Substitutions in a minibinder against an Enterococcus DUF4435 protein

The target is a DUF4435 domain-containing protein from Enterococcus.

Target sequence: MCPLNHPNTIDSISNRSNSNNKKIIIEIIEETNKQGHSFGAIIDPDYDTLKDIPVIPNLYYYNAHSLETYLVQTSFFEKVLNMISSKTIDNKEAIEIRSFLYEVGEVLGLLRVCNQQKIINRHVGCNKLKVEKFFLKNKKVIQSDKNIRKYIQSIWALSQEEADLFMKNIDKNRGQIDPKYLCHGHDLFSILEVITGSTIIPIKKGVAYCEDHIFQLFMAYFSSYGRTKVFPDSFVDDLITQKVPHLEVIQ

Starting minibinder: MKILSDEEVLELIEKYNKKAKKESGGVNFFVLTDKGALLFPKTEEDVKVLEELVKNGKIKIVGVIFLS

A model of the two together, with the target as the first chain:
């Protein structure tokens, strides 16, 4: 009996956030519930916190925007940074890097939520945004609101009124929403990709990490950790929720 | 980073599920999937459901996380 060939990687982060994948898991749980099984699943709440999330038996949600966002807040973050970095990153510096990711990711998340809530009379493409436009190169410093406005106005062809609406929402809501529910996992890992190989997270010459590679390190560490160590019961309580907090942009 | 075949992962799940069932009767591991979801069978019957899902190609297992 020959073992089947495996893909050498997990699907890309963008493929994992595909709404079709989430729908497939929900259908599986609905079917197994009908058959009387207790089989459970944990899925991304994404921004569904902006509306009522259906309560389905045996279906749970990560206690964060997504698995990716959840992983960034865990102790795995420091471990993965040290697997990537050519220099030791201590706990204090790992916390500072995480806070920087949240500060930038918060702005990106607010833009995504504002677009989803249709604060202007049209849809804009949040996937067109380049995360590196939201911070200063080689520094843990977020870009100025003036430059953020200029960038989004240009890339989305916003009128002055439309740009005002986005920037007012950023100003009012910044610091008001727990970043683990607001920051999009793809954005956090895109920022990690940009700062990996910078003075923030230096790497060896000739080595490169893309966001998918970085995510795969988290997943390998997460799964490897479970194979060699037992998680406490409180870990499960921390990981999941049956009720995701309602996320509302303050106008 | 280790990549296991689906059969190897299912064998590990079965082994640890038998041990944990004897001790706890509850959720004893998570299965990481290619769909971005964690799955957790709670009984031996649920493990057979998981095996069927993998055999039918509905999901691929990319890792296992063991609990207590």
């Amino acid at each position: 009996m020959c073992p089947l060939n495996h893909p050498n990687t997990i699907d890309s982060i963008s493929n994992r956030s595909n709404s079709n994948n989430k729908k497939i898991i929900i259908e599986i749980i609905e079917e197994t519930n009908k058959q009387g099984h207790s089989f459970g699943a944990i899925i991304d709440p994404d921004y569904d916190t902006l509306k009522d999330i259906p309560v389905i038996p045996n279906l749970y949600y990560y206690n964060a925007h997504s698995l990716e966002t959840y992983l960034v807040q865990t102790s795995f973050f420091e471990k993965v940074l040290n697997m990537i970095s050519s220099k030791t990153i201590d706990n204090k510096e790992a916390i500072e890097i995480r806070s920087f990711l949240y500060e930038v990711g918060e702005v990106l998340g607010l833009l995504r939520v504002c677009n989803q809530q249709k604060i202007i009379n049209r849809h804009v493409g949040c996937n067109k945004l380049k995360v590196e436009k939201f911070f200063l190169k080689n520094k843990k410093v977020i870009q100025s609101d003036k430059n953020i406005r200029k960038y989004i106005q240009s890339i989305w062809a916003l009128s002055q009124e439309e740009a005002d609406l986005f920037m007012k929402n950023i100003d009012k809501n910044r610091g008001q929403i727990d970043p683990k529910y607001l920051c999009h996992g793809h954005d956090l890992f895109s920022i990690l990709e940009v700062i990996t190989g910078s003075t923030i997270i230096p790497i060896k010459k000739g080595v490169a990490y893309c966001e998918d590679h970085i995510f795969q390190l988290f997943m390998a560490y997460f799964s490897s950790y479970g194979r060699t160590k037992v998680f406490p019961d409180s870990f499960v309580d921390d990981l999941i929720t049956q009720k995701v907090p309602h996320l509302e942009v303050i106008q | 980073m280790k990549i296991l075949s689906d059969e190897e992962v299912l064998e590990l799940i079965e082994k640890y599920n038998k041990k944990a069932k004897k001790e706890s009767g509850g959720v004893n591991f998570f299965v990481l999937t290619d769909k971005g979801a964690l799955l957790f069978p709670k009984t031996e019957e649920d493990v057979k459901v998981l095996e069927e899902l993998v055999k039918n190609g509905k999901i691929k297992i990319v890792g296992v996380i063991f609990l207590s």

All structures and binding effects here are predictions, obtained by scoring modelled interfaces rather than by measurement.

Problem: How does the binder mutant K35Y+D46L compare with the parent sequence, the best design so far?

Solution: Predicted binding is much weaker, and the mutant cannot be placed reliably. In the parent, K35 lies against target N21 and I25, while D46 hydrogen-bonds to target S38 and the F39 backbone. Leucine's side chain cannot make those bonds, though either substitution could be responsible.

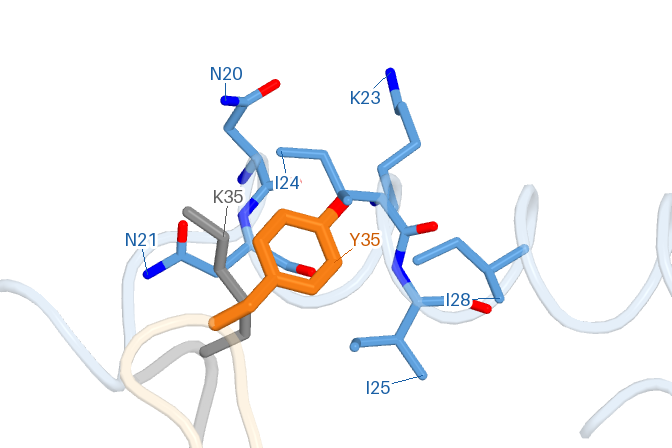
K35Y laid onto the parent's pose near target N21 and I25, with the old side chain gray, the new one orange and target residues blue. Here and below, any dashes link polar atoms that lie close in one sampled model; the discussion ignores those that don't recur across predictions.

Problem: What does D34S+A37R do?

Solution: It brings a large predicted loss. The binder adopts a different pose, where S34 only grazes target L247 and R37 finds no lasting partner. A37 had rested on target I25, a hydrophobic surface that may suit a charged arginine poorly.

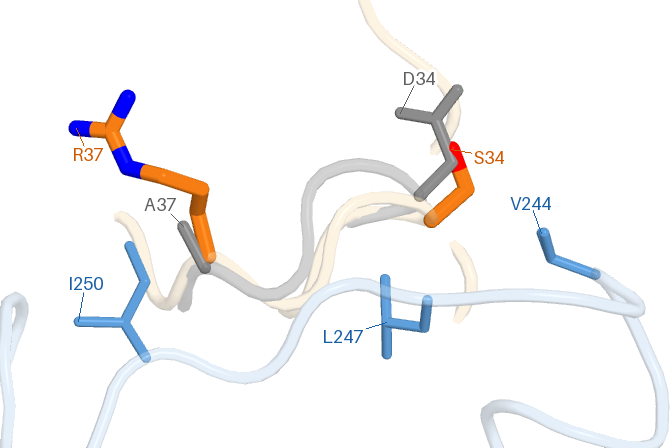
A37R and D34S, with the old binder laid onto the new pose, near target V244, L247 and I250.

Problem: How does F40I+V49T fare?

Solution: The pair is predicted to be harmless. Binder I40 keeps the strand's backbone hydrogen bond to target G40 and still touches I42 and Y60, losing A41. On the second helix, T49 only brushes target H37, which valine had pressed against. An aromatic ring seems dispensable at position 40.

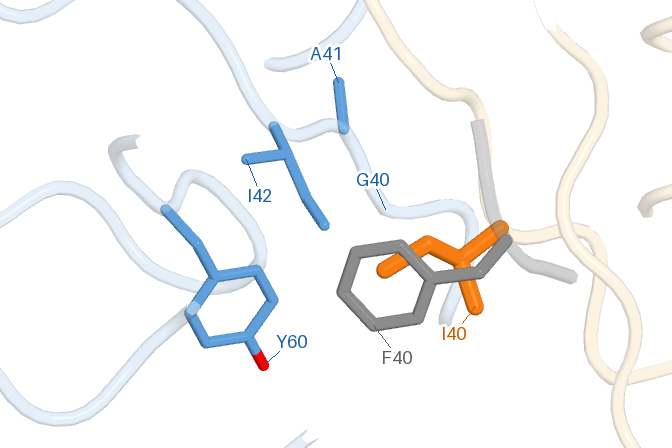
F40I beside target G40, A41, I42 and Y60.

Problem: What follows from K35A+G63H?

Solution: Predicted binding is stronger, and this mutant becomes the parent sequence. In the loop, A35 keeps target N21 but gives up I25. On the third strand, H63 lightly reaches target F215 and Q216. The pose shifts, letting binder D34 form a salt bridge with target R16, while binder L32 and L53 meet target F215 and I10, respectively. These contacts may explain the gain, which cannot be assigned to one substitution.

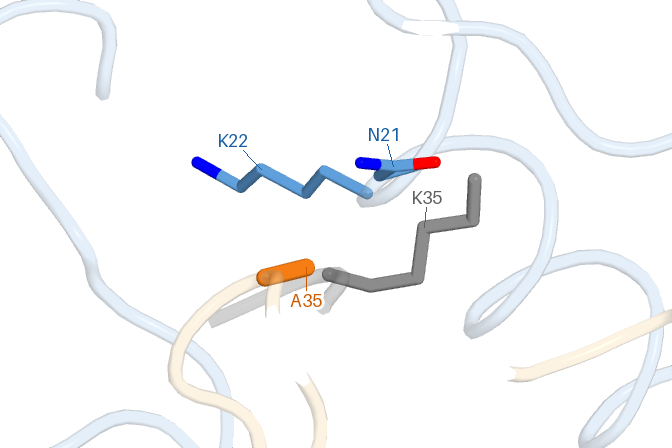
K35A, with the old binder laid onto the new pose, near target N21 and K22.

Problem: What is the effect of F30S+D46E?

Solution: Predicted binding is essentially unchanged, so the parent stays. Serine loses binder F30's contact with target F222. E46 still hydrogen-bonds to target S38 and the F39 backbone and also reaches H37, suggesting that either acidic side chain can serve this loop.

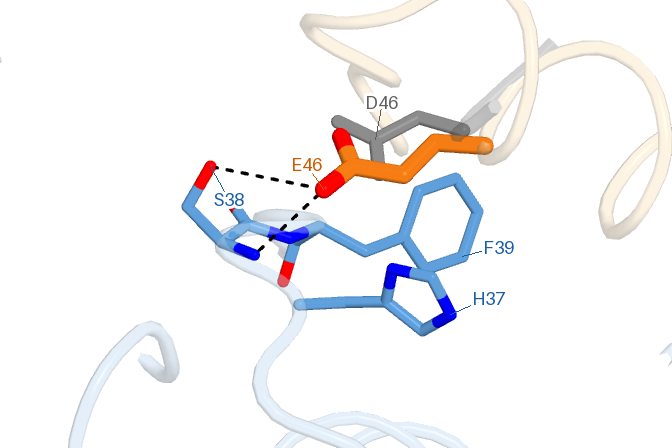
D46E beside target H37, S38 and F39.

Problem: How does N17R+L67I compare?

Solution: It scores above the parent sequence and replaces it. Binder position 17, in the first helix, has no stable target contact before or after, and I67 sits against target G226 just as leucine did. The contacts do not explain this predicted gain.

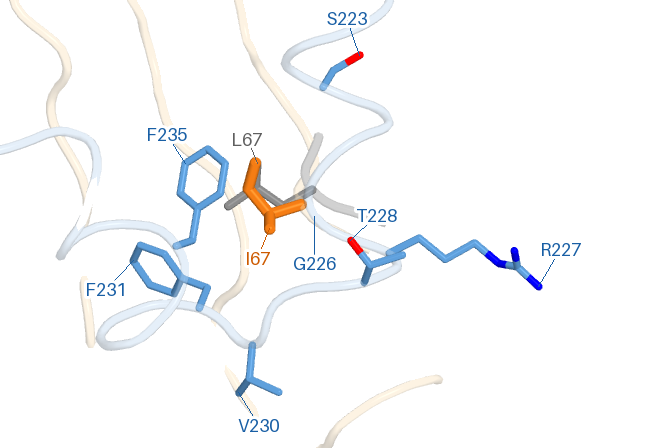
L67I near target S223, G226, R227 and F231.

Problem: What happens with L38F+E52R?

Solution: The pair is predicted to be harmful and is dropped. Binder F38 adds contacts with target L67 and F231, and R52 forms a salt bridge with target D11. However, position 38 loses its backbone hydrogen bond to target Y62, and binder D46 loses bonds to target S38 and F39. The larger ring may disturb the strand's seating.

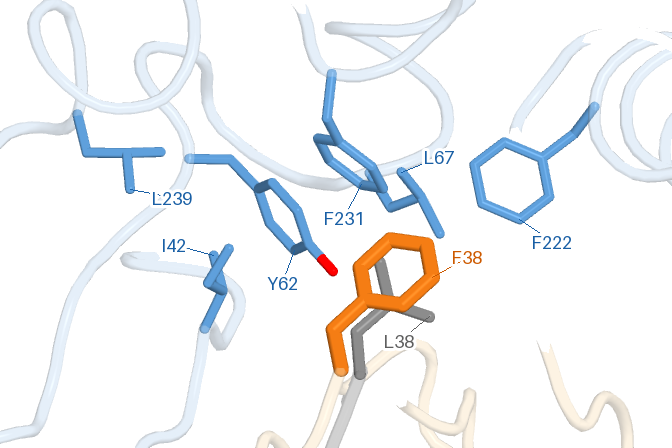
L38F among target I42, Y62, L67, F222 and F231.

Problem: Where does A35I+L39F rank?

Solution: It scores below the parent sequence. Binder I35 adds target I25 to its N21 contact, and the new phenylalanine adds target I28 to leucine's partners, I25, F39 and A41. Yet the pose shifts, breaking binder D34's salt bridge and G36's hydrogen bond to target Y62. The extra bulk may push the binder out of position.

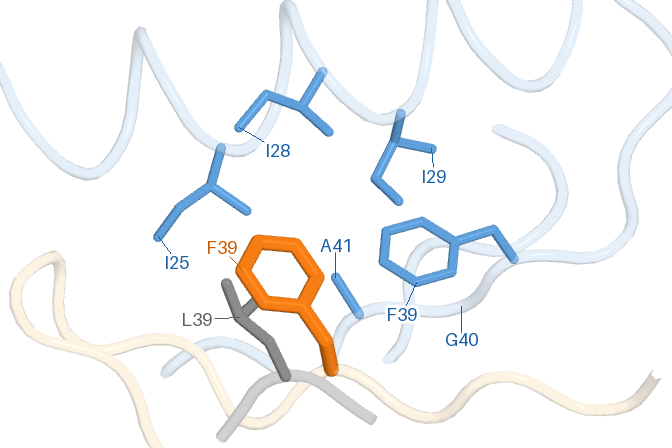
L39F beside target I25, I28, F39 and A41.

Problem: What does P41L+K60R do?

Solution: It is predicted to diminish binding. Binder L41 touches target F39, as proline did. R60 stays against target R16 but now brings its positive charge close to that arginine's. Repulsion is a plausible cause, as is losing proline's rigidity in the loop.

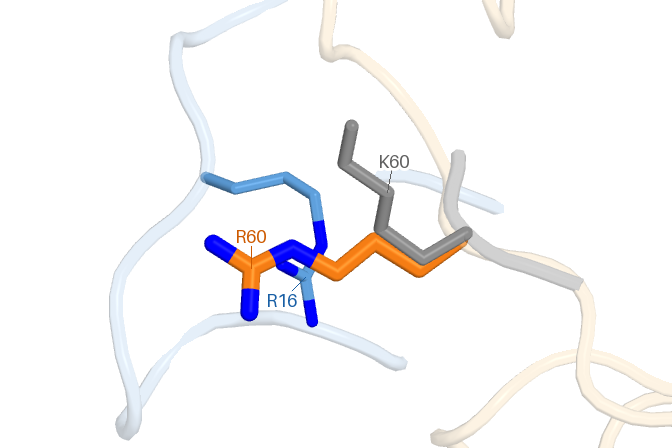
K60R beside target R16.

Problem: How does V49K+I67L fare?

Solution: The result is a predicted loss. Binder K49 leaves target H37 for T32 and a hydrogen bond with Q35, while the restored leucine trades target G226 for F231. The D34 salt bridge disappears, as do contacts from binder L53 and N56 to target I10. The new hydrogen bond apparently does not compensate.

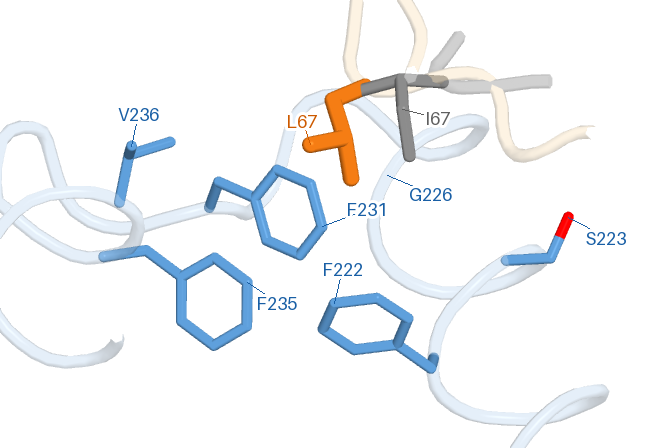
I67L near target F222, G226 and F231.

Problem: What is the effect of D34I+I65Q?

Solution: Predicted binding is weaker. Isoleucine cannot replace binder D34's salt bridge with target R16 and finds no regular partner. On the third strand, Q65 hydrogen-bonds to target S223 but loses isoleucine's contact with M219, and the pose shifts. Both substitutions plausibly mismatch their surroundings, one removing charge and the other hydrophobic surface.

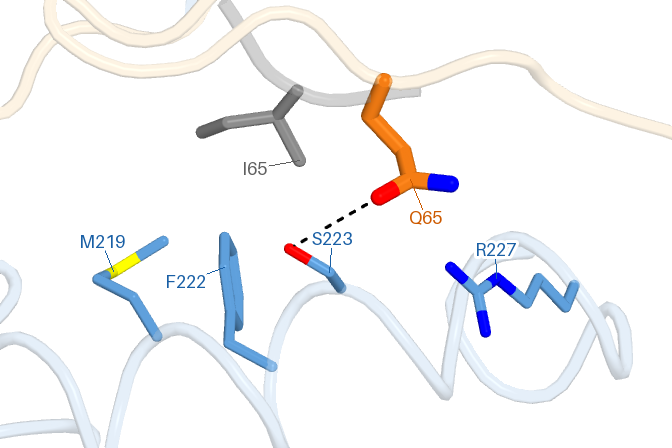
I65Q near target M219, F222 and S223.

Problem: How does E45Q+H63A compare?

Solution: This mutant scores below the parent sequence. Binder Q45 sits more firmly against target H37, but A63 no longer reaches target F215 and M219, which histidine covers in this parent. That suggests position 63 needs enough size to reach this helix, although the substitution is not tested alone.

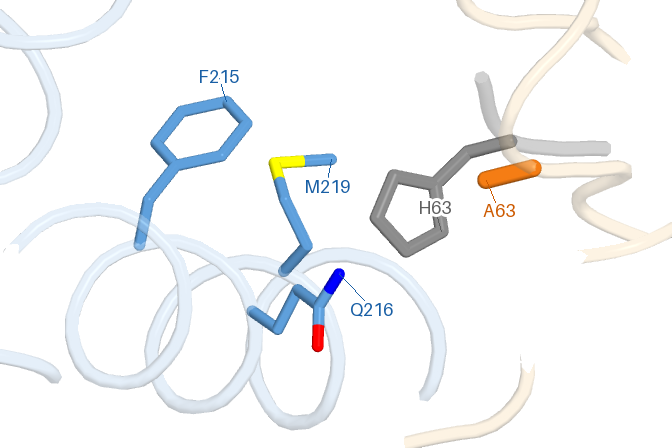
H63A near target F215, Q216 and M219.

Problem: What follows from L39F+I67L?

Solution: The pair is predicted to diminish binding greatly. The binder's new phenylalanine adds target I28 and I29, while its leucine leaves target G226 and only skims R227. Each substitution has already appeared in a mutant with a predicted loss, which casts suspicion on both. The contacts alone do not explain so large a drop.

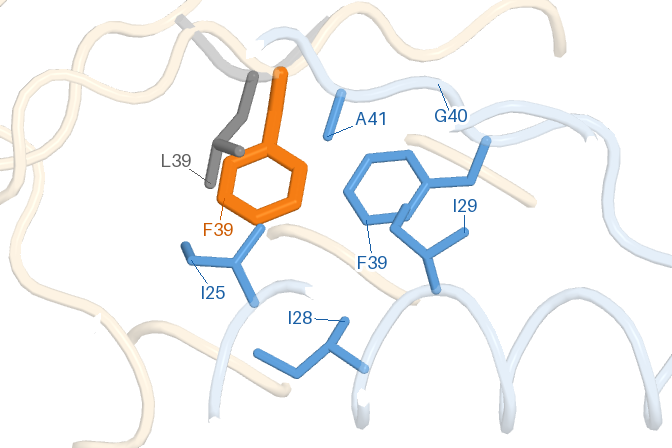
L39F near target I25, I28, I29 and F39.

Problem: What happens with L32S+L53F?

Solution: It is predicted to be harmful. On the binder's first strand, small polar serine gives up leucine's contacts with target L67 and F215. Binder F53 keeps target I28 and F39 but swaps I10 for T32, and binder N56 and K58 also lose I10. Reduced hydrophobic contact at both sites is a likely reason.

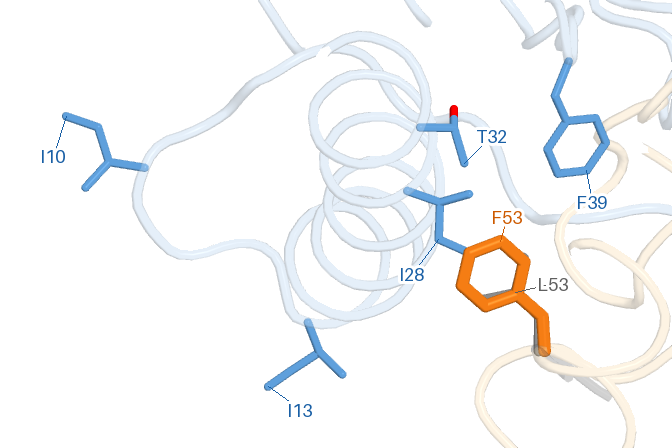
L53F near target I10, I28, T32 and F39.

Problem: Where does N28I+A37F rank?

Solution: It scores about level with the parent sequence, which stays. Binder position 28 has no persistent target contact either way. F37 keeps target I25 and adds N21, K22, I43 and D44, but the pose shifts and the D34 salt bridge is lost. A large hydrophobic side chain seems tolerable here, with gains and losses perhaps cancelling.

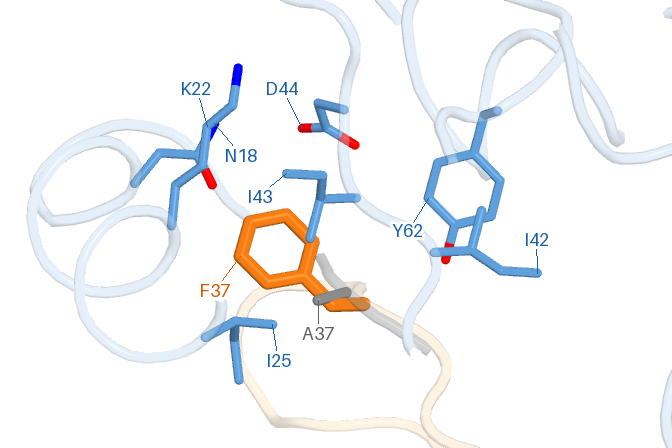
A37F near target K22, I25, I43 and D44.

Problem: What does M1P+A35Q do?

Solution: Predicted binding is weaker. The binder's first residue remains marginal, grazing target H213 instead of D212, and Q35 touches target N21 as alanine did. These contacts offer no clear explanation.

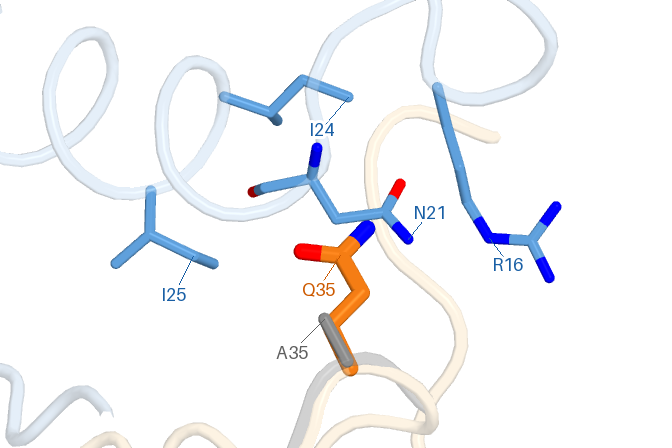
A35Q near target R16, N21, I24 and I25.

The best design carries N17R+K35A+G63H+L67I, and its predicted binding is much stronger than the starting minibinder's.

Final sequence: MKILSDEEVLELIEKYRKKAKKESGGVNFFVLTDAGALLFPKTEEDVKVLEELVKNGKIKIVHVIFIS

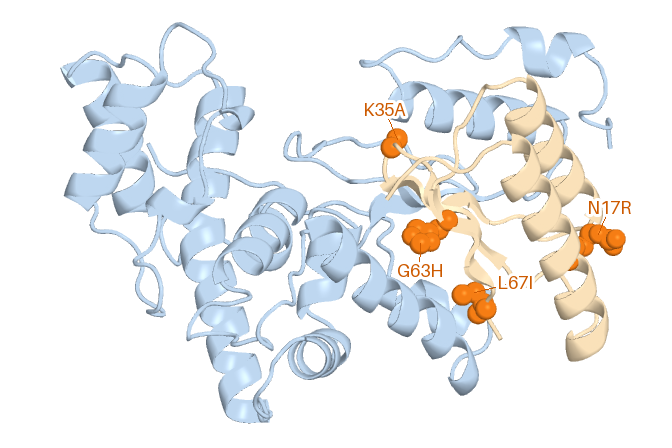
The final complex, with the target pale blue, the binder pale orange and side chains that differ from the start as orange spheres.

What does this target want from a binder? The predictions favor a strand whose positions 38 and 40 pair through the backbone with target I42 and G40. They favor leucine at binder positions 38 and 39 and a hydrophobic residue at 40, where phenylalanine and isoleucine both serve. Around this core, binder L32, H63 and I65 cover target F215 and M219, I67 meets target G226, and L53 joins target I10, I28 and F39. The preferred polar anchors are an acidic residue at binder position 46, for target S38 and the F39 backbone, and aspartate at 34, facing target R16, though some mutants lose that bridge without a predicted cost. Alanine is the best-performing choice at binder position 35.

The predictions disfavor phenylalanine at binder positions 38, 39 and 53, polar replacements at 32 and 65, and arginine at 37 or 60. Because every mutant carries a pair of substitutions, these preferences remain inferences. Added contacts alone do not boost predicted binding, and they often come at the cost of existing ones.